Nanobody variants against SsrA-binding protein

An arginine stands out from a strand of the target, with a tyrosine on one side and an isoleucine and a leucine on the other. The target is SsrA-binding protein from an unclassified Candidatus Omnitrophota bacterium, and the binder is a nanobody. All structures and outcomes here are computed from modelled interfaces, not measured.

Target sequence: MSQNPIATNRKARFNYFISDTFEAGIVLSGTEVKSIREGRVNLQDAYVRILGGEVYVVGMHISPYSHTENILRIDPIQSRKLLLHSQEIGKLAGLISKKGFTCLALSVYFKRGVVKLEIGVGKGKKQHDKRQVLKEKTHQREMKQALKKRPK

Starting nanobody: QVQLQESGGGLVQAGGSLRVSCAASGRTSSTLDVAWFRQAPGKEREFLAAMFWDGGAIMGDSVRGRFTISRDYAKNSVDLQLDGLRPEDTAVYYCAAVLGTFVNIKLDEFDYWGQGTQVTVSS

Co-folded model of the target and the binder:
């Protein structure tokens, strides 16, 4: 965990054994940077995907900065491109290609005025990992979506 | 065992809109990551957008701001809203899918493909 983070992902550290971490830049709008500076960011469901060689954080919530958010169509949970050196992307891709491994957003912080995201390669603890593999059926996916809406 | 079927293509005037849909069927259809591609004659297939089985989405850079991907849970479909259409958007639009167990997805690793739906944009 980096010193002085704006937000951390306690759920990730509870559910996963974290082995390797990387520091990534993140492509953000100016208003998103302002929201993060005010702590309006949540990493609890945030994870990393690689698609076509590009690295993204998925499920990172950044609340709108503007007080006129009821008139703006803003997607606070949109996926955001991460910035890593090409050697780091290659290493990350290799690590998460192993069965049972994934990559999670662990913390977000400012470093020299720039937003950085700590991401970590993790292996799911047995019950969590098996749940993801076993939820291939339509019924289980529908139940999982309903559970995302439950208070807990 | 997964089958994908696109619909919603057609002819539209420049500046118009279309909604294309990718309906998935089969026992594992609810756990698929789905992507949209297009291919114009003589060009390579182009990635447009992806919708993950857990609801996350990625939009391709070339269509960000004009196209929107969404999931229709009632129809079990992944839809691509095509706004601000231009003649250069004319192509066959394909949906493709892969089981949502992979964190690193290469664009040449989609296992299931639909037959495509033609979108034609006239000037």
């Amino acid at each position: 965990m980096s010193q002085n983070p704006i937000a951390t992902n306690r759920k990730a550290r509870f559910n996963y054994f974290i082995s390797d971490t990387f520091e990534a830049g993140i492509v953000l709008s100016g208003t998103e940077v302002k929201s993060i500076r005010e702590g309006r960011v949540n990493l609890q469901d945030a994870y990393v995907r690689i698609l076509g060689g590009e690295v993204y954080v998925v499920g990172m919530h950044i609340s709108p900065y503007s007080h006129t958010e009821n008139i703006l169509r803003i997607d606070p949970i949109q996926s955001r491109k991460l910035l890593l050196h090409s050697q780091e992307i290659g290493k990350l891709a290799g690590l998460i290609s192993k069965k049972g491994f994934t990559c999670l957003a662990l913390s977000v912080y400012f470093k020299r005025g720039v937003v950085k995201l700590e991401i970590g390669v993790g292996k799911g603890k047995k019950q969590h990992d098996k749940r993801q593999v076993l939820k291939e059926k339509t019924h289980q996916r529908e139940m999982k979506q309903a559970l995302k809406k439950r208070p807990k | 065992q997964v089958q994908l079927q696109e619909s919603g293509g057609g002819l539209v005037q420049a500046g118009g809109s279309l909604r294309v849909s990718c309906a998935a069927s089969g026992r594992t259809s609810s756990t698929l990551d789905v992507a949209w591609f297009r291919q114009a004659p003589g060009k390579e297939r182009e990635f447009l957008a992806a919708m993950f089985w857990d609801g996350g989405a990625i939009m391709g850079d070339s269509v960000r701001g004009r196209f929107t991907i969404s999931r229709d849970y009632a129809k079990n479909s992944v839809d691509l809203q095509l706004d601000g259409l231009r003649p250069e958007d004319t192509a066959v639009y394909y949906c493709a899918a892969v089981l949502g167990t992979f964190v690193n997805i290469k664009l040449d690793e989609f296992d299931y493909w639909g037959q495509g739906t033609q979108v034609t944009v006239s000037s």

Numbering runs sequentially along each chain, not by an antibody scheme. That arginine, target Arg49, forms a salt bridge with binder Asp33, while the binder's CDR3 loop pairs backbone to backbone with target Ile50 and Gly52. Each trial swaps binder residues in the reference, the best design so far, and is compared with it.

Q: In CDR3, Val103 pairs with the backbone of target Ile50 and rests against Ile96 and Thr102, while binder Asn104 touches target Ile50 and Ile96. What do Val103→Gln and Asn104→Tyr do?

A: Predicted binding is far weaker, and no reliable pose emerges. A polar glutamine may suit this largely nonpolar spot poorly, though the tyrosine could share the blame.

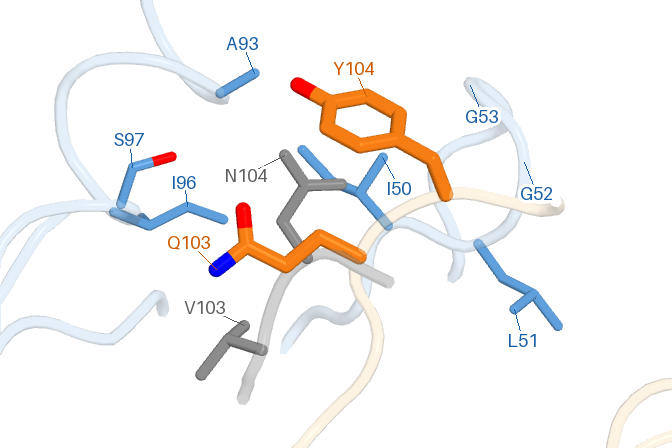
Val103→Gln and Asn104→Tyr are overlaid on the earlier pose, with old side chains gray, new ones orange and target residues, including Ile50 and Ile96, blue. Each close-up shows one of several predicted models, with close polar atoms joined by dashes; some don't hold up in repeat predictions, and the text doesn't count them.

Q: Ser30 in CDR1 hydrogen-bonds to target Thr138 and Arg141, and Lys106 in CDR3 grazes target Gly52. How do Ser30→Glu and Lys106→Phe fare?

A: The calculation strongly disfavors them. It cannot place the nanobody with confidence, so contacts offer no explanation.

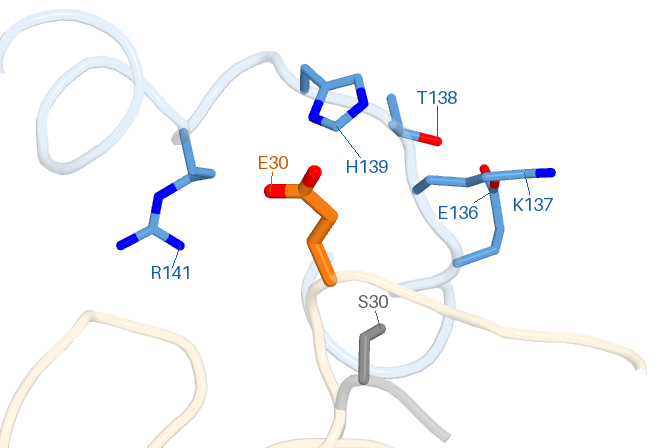
Ser30→Glu is shown near target Thr138 and Arg141.

Q: Thr31 in CDR1 has no lasting partner, and Ile58 in CDR2 lies against target Leu51 and Tyr56. What follows from Thr31→Asp and Ile58→Met, with Asn104→Val beside target Ile50 and Ile96?

A: The modelled interaction gets much weaker, and its geometry becomes uncertain. Flexible methionine might fit the hydrophobic patch less well, but no swap is isolated.

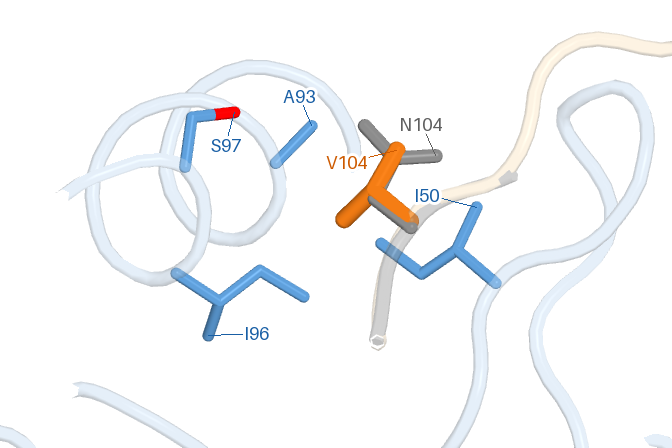
Asn104→Val is overlaid on the earlier pose beside target Ile50, Ala93 and Ile96.

Q: Asp33 in CDR1 pairs with target Arg49. In CDR2, Trp53 leans on target Arg141 and Asp54 hydrogen-bonds to target Tyr47. What about Asp33→Leu, Trp53→Phe and Asp54→Gly?

A: The set is predicted to impair binding severely, leaving no trustworthy pose. Removing the carboxylates that serve the target's arginine and tyrosine is a plausible cause.

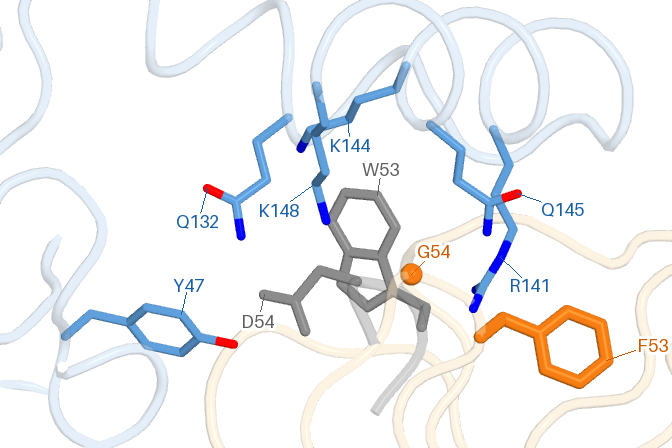
Asp54→Gly and Trp53→Phe are laid onto the earlier pose near target Tyr47 and Arg141.

Q: Ile105 in CDR3 covers target Leu51 and pairs with the backbone of Ile50 and Gly52. What if Ile105→Phe joins Ser30→Trp, by target Thr138, and Val103→Ile, by target Ile96 and Thr102?

A: Predicted binding is much weaker, with no dependable placement. All three side chains grow, so crowding is possible.

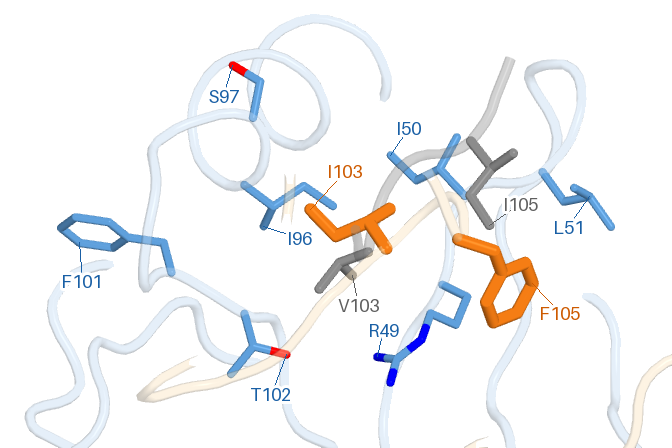
Val103→Ile and Ile105→Phe appear with target Ile50, Leu51 and Ile96.

Q: What does Val103→Glu do alone, where the valine meets target Ile96 and Thr102?

A: It is heavily disfavored by the calculation, and the pose is unresolved. A longer, charged side chain probably pays a steep price for shedding water against this surface.

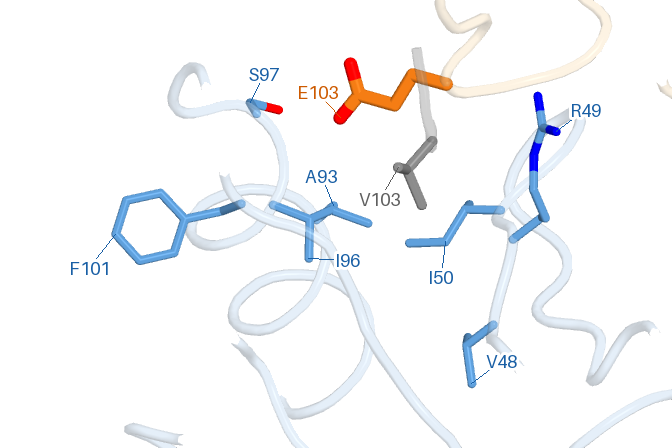
Val103→Glu is overlaid on the earlier pose among target Ile50, Ile96 and Phe101.

Q: Ala57 in CDR2 makes a backbone hydrogen bond with target Ser79. How does Ala57→Phe fare alongside Ser30→Thr, by target Thr138 and Arg141, and Asn104→Thr, by target Ile50 and Ile96?

A: Predicted binding is about the same, so the starting design remains the reference. In a shifted pose, Phe57 adds packing against target Asp75 and Gln78, but Thr30 has no steady partner and Thr104 keeps only target Ile50. Gains and losses may cancel.

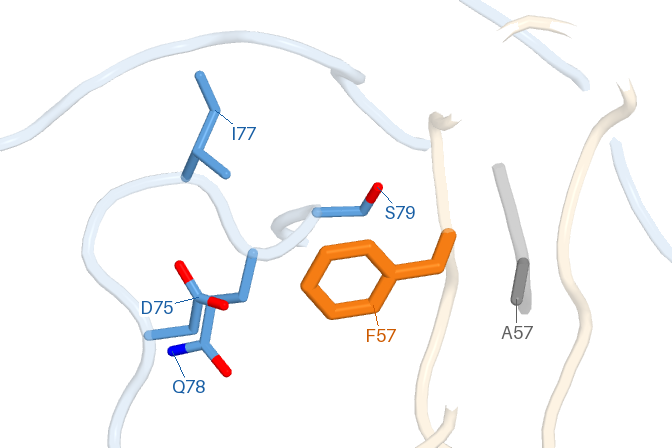
Ala57→Phe is shown with target Asp75, Gln78 and Ser79.

Q: What happens with Ile105→Met alone, where the isoleucine sits on target Leu51?

A: The modelled interaction gets far weaker, and no convincing pose remains. Hydrophobicity alone seems insufficient here. Isoleucine's branched shape may help hold the extended backbone that pairs with the target strand.

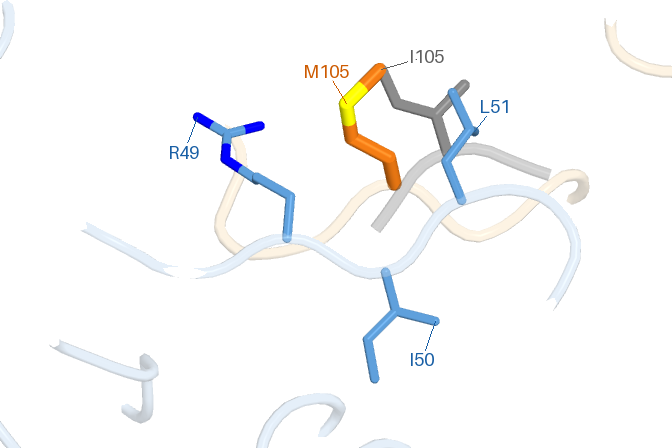
Ile105→Met appears beside target Arg49, Ile50 and Leu51.

Q: Thr28 in CDR1 makes no regular contact, while Phe52 in CDR2 presses against target Arg49 and Val58. What comes of Thr28→Leu and Phe52→Tyr, with Ile105→Ser over target Leu51?

A: They are predicted to impair binding greatly, and the arrangement is uncertain. Serine would offer the leucine little cover, and the tyrosine hydroxyl may also be hard to accommodate.

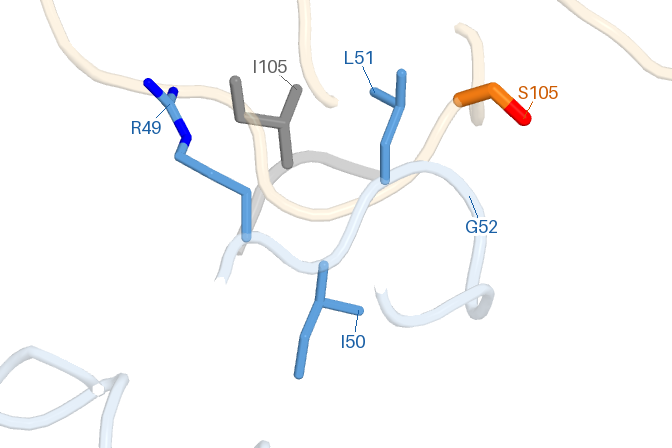
Ile105→Ser is laid onto the earlier pose near target Ile50, Leu51 and Gly52.

Q: Phe102 in CDR3 engages the target only through a backbone hydrogen bond with Arg49. What does Phe102→Arg do?

A: It is predicted to improve binding and enters the reference. The pose shifts, and Arg102 merely brushes target Arg49, so its contacts do not explain the gain.

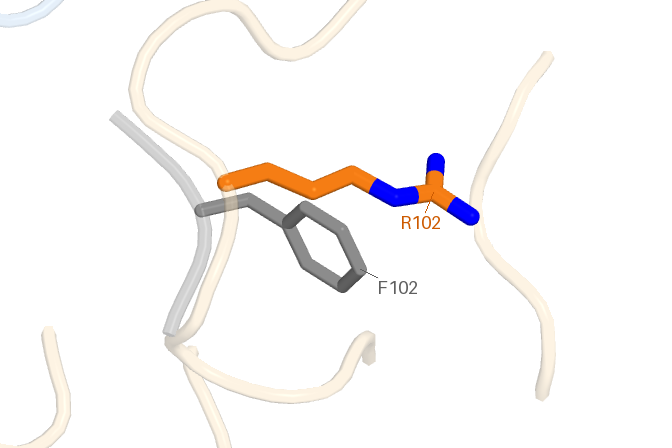
Phe102→Arg is shown with no target residue near enough to draw.

Q: In CDR3, Arg102 skims target Arg49 and Phe110 skims target Leu51. How do Arg102→Asp and Phe110→Trp compare?

A: The modelled interaction is essentially unchanged, and neither swap is kept. With the pose shifted, Asp102 makes a backbone hydrogen bond with target Arg49, and Trp110 stays peripheral. A positive charge at binder position 102 appears unnecessary.

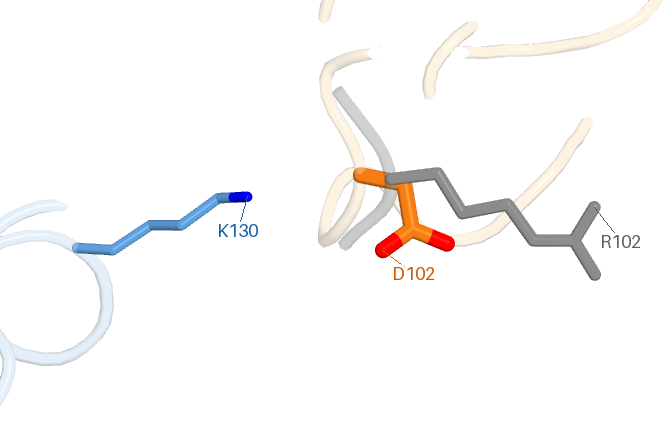
Arg102→Asp appears with target Lys130.

Q: Leu107 in CDR3 nestles against target Leu51 and Gly52. What is the effect of Leu107→Gln?

A: Predicted binding is weaker. The pose moves, and Gln107 loses target Leu51 and hardly reaches Gly52, suggesting that nonpolar cover matters here.

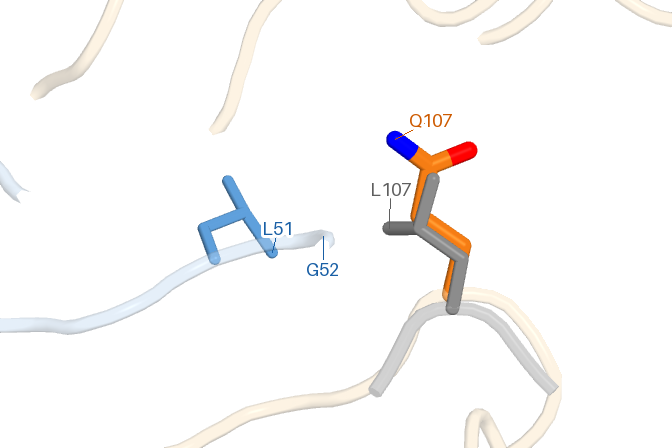
Leu107→Gln is shown beside target Leu51 and Gly52.

Q: Val98 in CDR3 has no consistent target contact, and Asn104 now rests only on target Ile50. What do Val98→Ile and Asn104→Glu bring?

A: The modelled interaction gets stronger, and both swaps carry forward. Ile98 still lacks a steady partner and Glu104 still touches target Ile50, so the contacts reveal neither the reason nor the responsible swap.

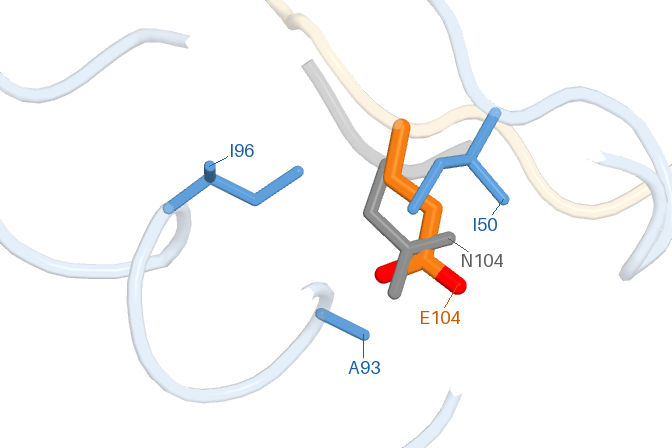
Asn104→Glu appears with target Ile50, Ala93 and Ile96.

Q: Val103 now makes backbone hydrogen bonds with target Arg49 and Ile50 while touching Ile96 and Thr102. What about Val103→Leu, together with Ile105→Phe over target Leu51?

A: The pair is disfavored by the calculation. Phe105 keeps the isoleucine's contacts, but Leu103 leaves target Ile96, lies against Tyr47 and Arg49, and loses the hydrogen bond to Arg49. The pose shifts, and binder Phe52 parts from target Val58. Extra bulk may be displacing the nanobody.

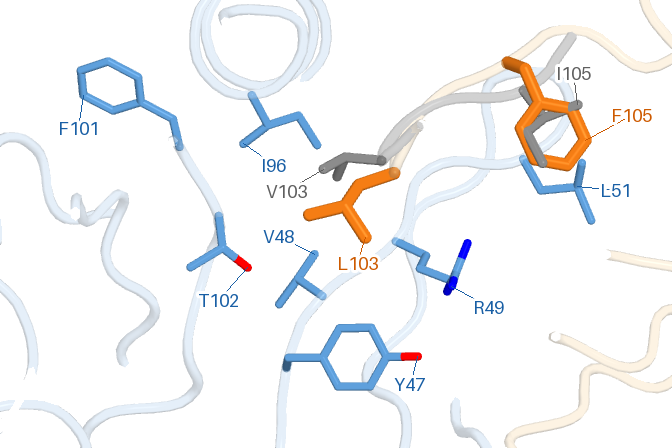
Val103→Leu and Ile105→Phe are shown near target Tyr47, Arg49 and Leu51, with the old binder laid onto the new pose.

Q: Binder Phe52 meets target Arg49 and Val58. How does Phe52→Leu fare with Val103→Tyr, by target Ile96 and Thr102, and Glu104→Tyr, by target Ile50?

A: Predicted binding comes out weaker. Leu52 keeps the same partners, Tyr103 adds packing on target Tyr47 and Arg49, and Tyr104 adds target Ala93 and Ile96. However, the backbone hydrogen bond from position 103 to target Arg49 disappears, and binder Ile58 loses target Leu51. The added packing may come at the expense of the overall fit.

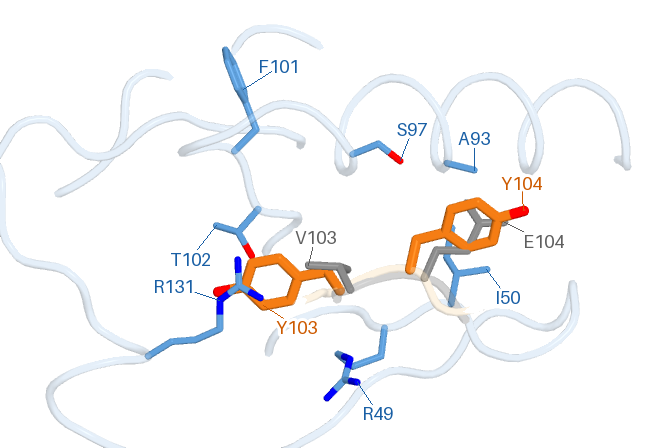
Val103→Tyr and Glu104→Tyr appear among target Arg49, Ile50, Ala93 and Thr102.

Q: In the current reference, Arg102 has a backbone hydrogen bond with target Arg49. What does Arg102→Gln change?

A: It is predicted to impair binding. Gln102 retains that bond, leaving the loss unexplained.

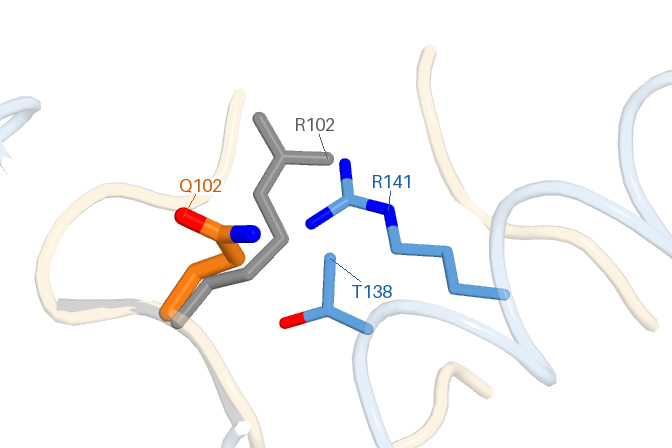
Arg102→Gln is shown with target Thr138 and Arg141, with the old binder laid onto the new pose.

Q: Phe52 lies against target Arg49 and Val58, while binder Phe110 just reaches target Leu51. What follows from Phe52→Tyr and Phe110→Pro?

A: The modelled interaction gets much weaker, without a credible pose. Both trials containing Tyr52 fare badly, which casts suspicion on its hydroxyl, but proline could also distort CDR3.

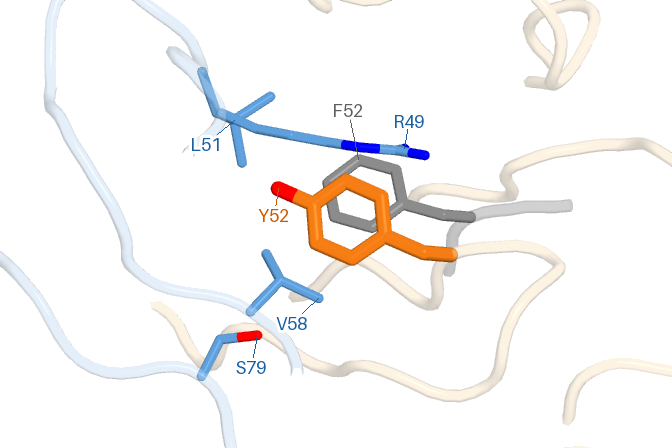
Phe52→Tyr appears with target Arg49, Leu51 and Val58.

Q: Trp53 now rests on target Leu134. Binder Arg102 and Val103 make backbone hydrogen bonds with target Arg49, and the valine also engages target Ile50, Ile96 and Thr102. What do Trp53→Phe, Arg102→Tyr and Val103→Gly do?

A: The calculation favors the trio, which joins the reference. In a shifted pose, Tyr102 settles against target Tyr47 and Thr102. Gly103 keeps only the backbone bond with target Arg49, binder Thr101 gains one, and Phe53 lightly touches the same arginine. Glycine may let the loop rearrange so that the tyrosine can pack, though no swap can be credited alone.

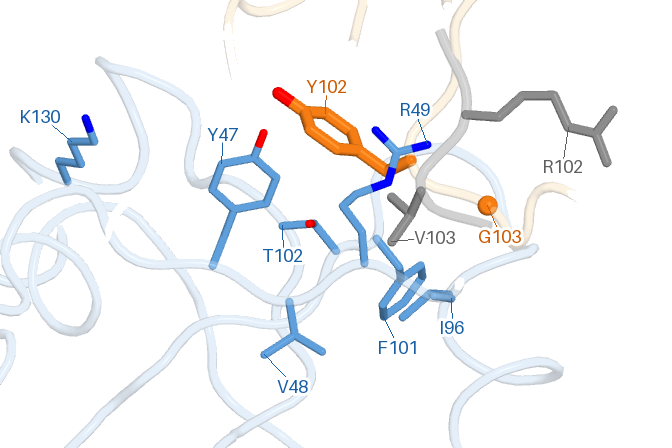
Val103→Gly and Arg102→Tyr are shown with target Tyr47, Arg49, Ile96 and Thr102.

This variant is the best overall, with predicted binding far stronger than at the start and a confidently modelled interface. It differs from the starting nanobody by Trp53→Phe, Val98→Ile, Phe102→Tyr, Val103→Gly and Asn104→Glu.

Final nanobody: QVQLQESGGGLVQAGGSLRVSCAASGRTSSTLDVAWFRQAPGKEREFLAAMFFDGGAIMGDSVRGRFTISRDYAKNSVDLQLDGLRPEDTAVYYCAAILGTYGEIKLDEFDYWGQGTQVTVSS

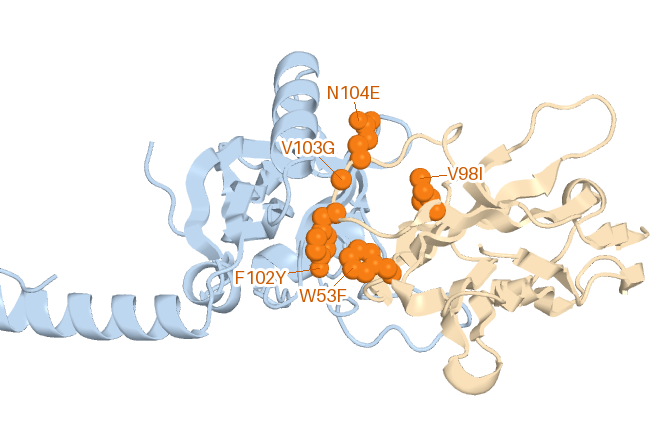
The whole final complex is shown with the target pale blue, the binder pale orange and side chains that differ from the start as orange spheres.

The predictions favor a binder that surrounds target Arg49, with a carboxylate at Asp33, a nonpolar face at Phe52 and backbone hydrogen bonds at Thr101 and Gly103. Target Tyr47 takes a hydrogen bond from binder Asp54 and aromatic packing from binder Tyr102. Target Leu51 is covered by the binder's hydrophobic Phe47, Ile58, Ile105 and Leu107, with Ile105 also pairing along the target backbone. In the framework, Asp61 forms a salt bridge with target Lys81, and Arg64 hydrogen-bonds to the backbone of target Ser79.

They also favor a small residue, valine or glycine, at binder position 103, and accept glutamate at 104. They disfavor glutamate at 103, methionine at 105 and glutamine at 102 or 107. On the less certain evidence of combined swaps, they argue against enlarging position 103, placing tyrosine at 52 or removing the aspartates at 33 and 54.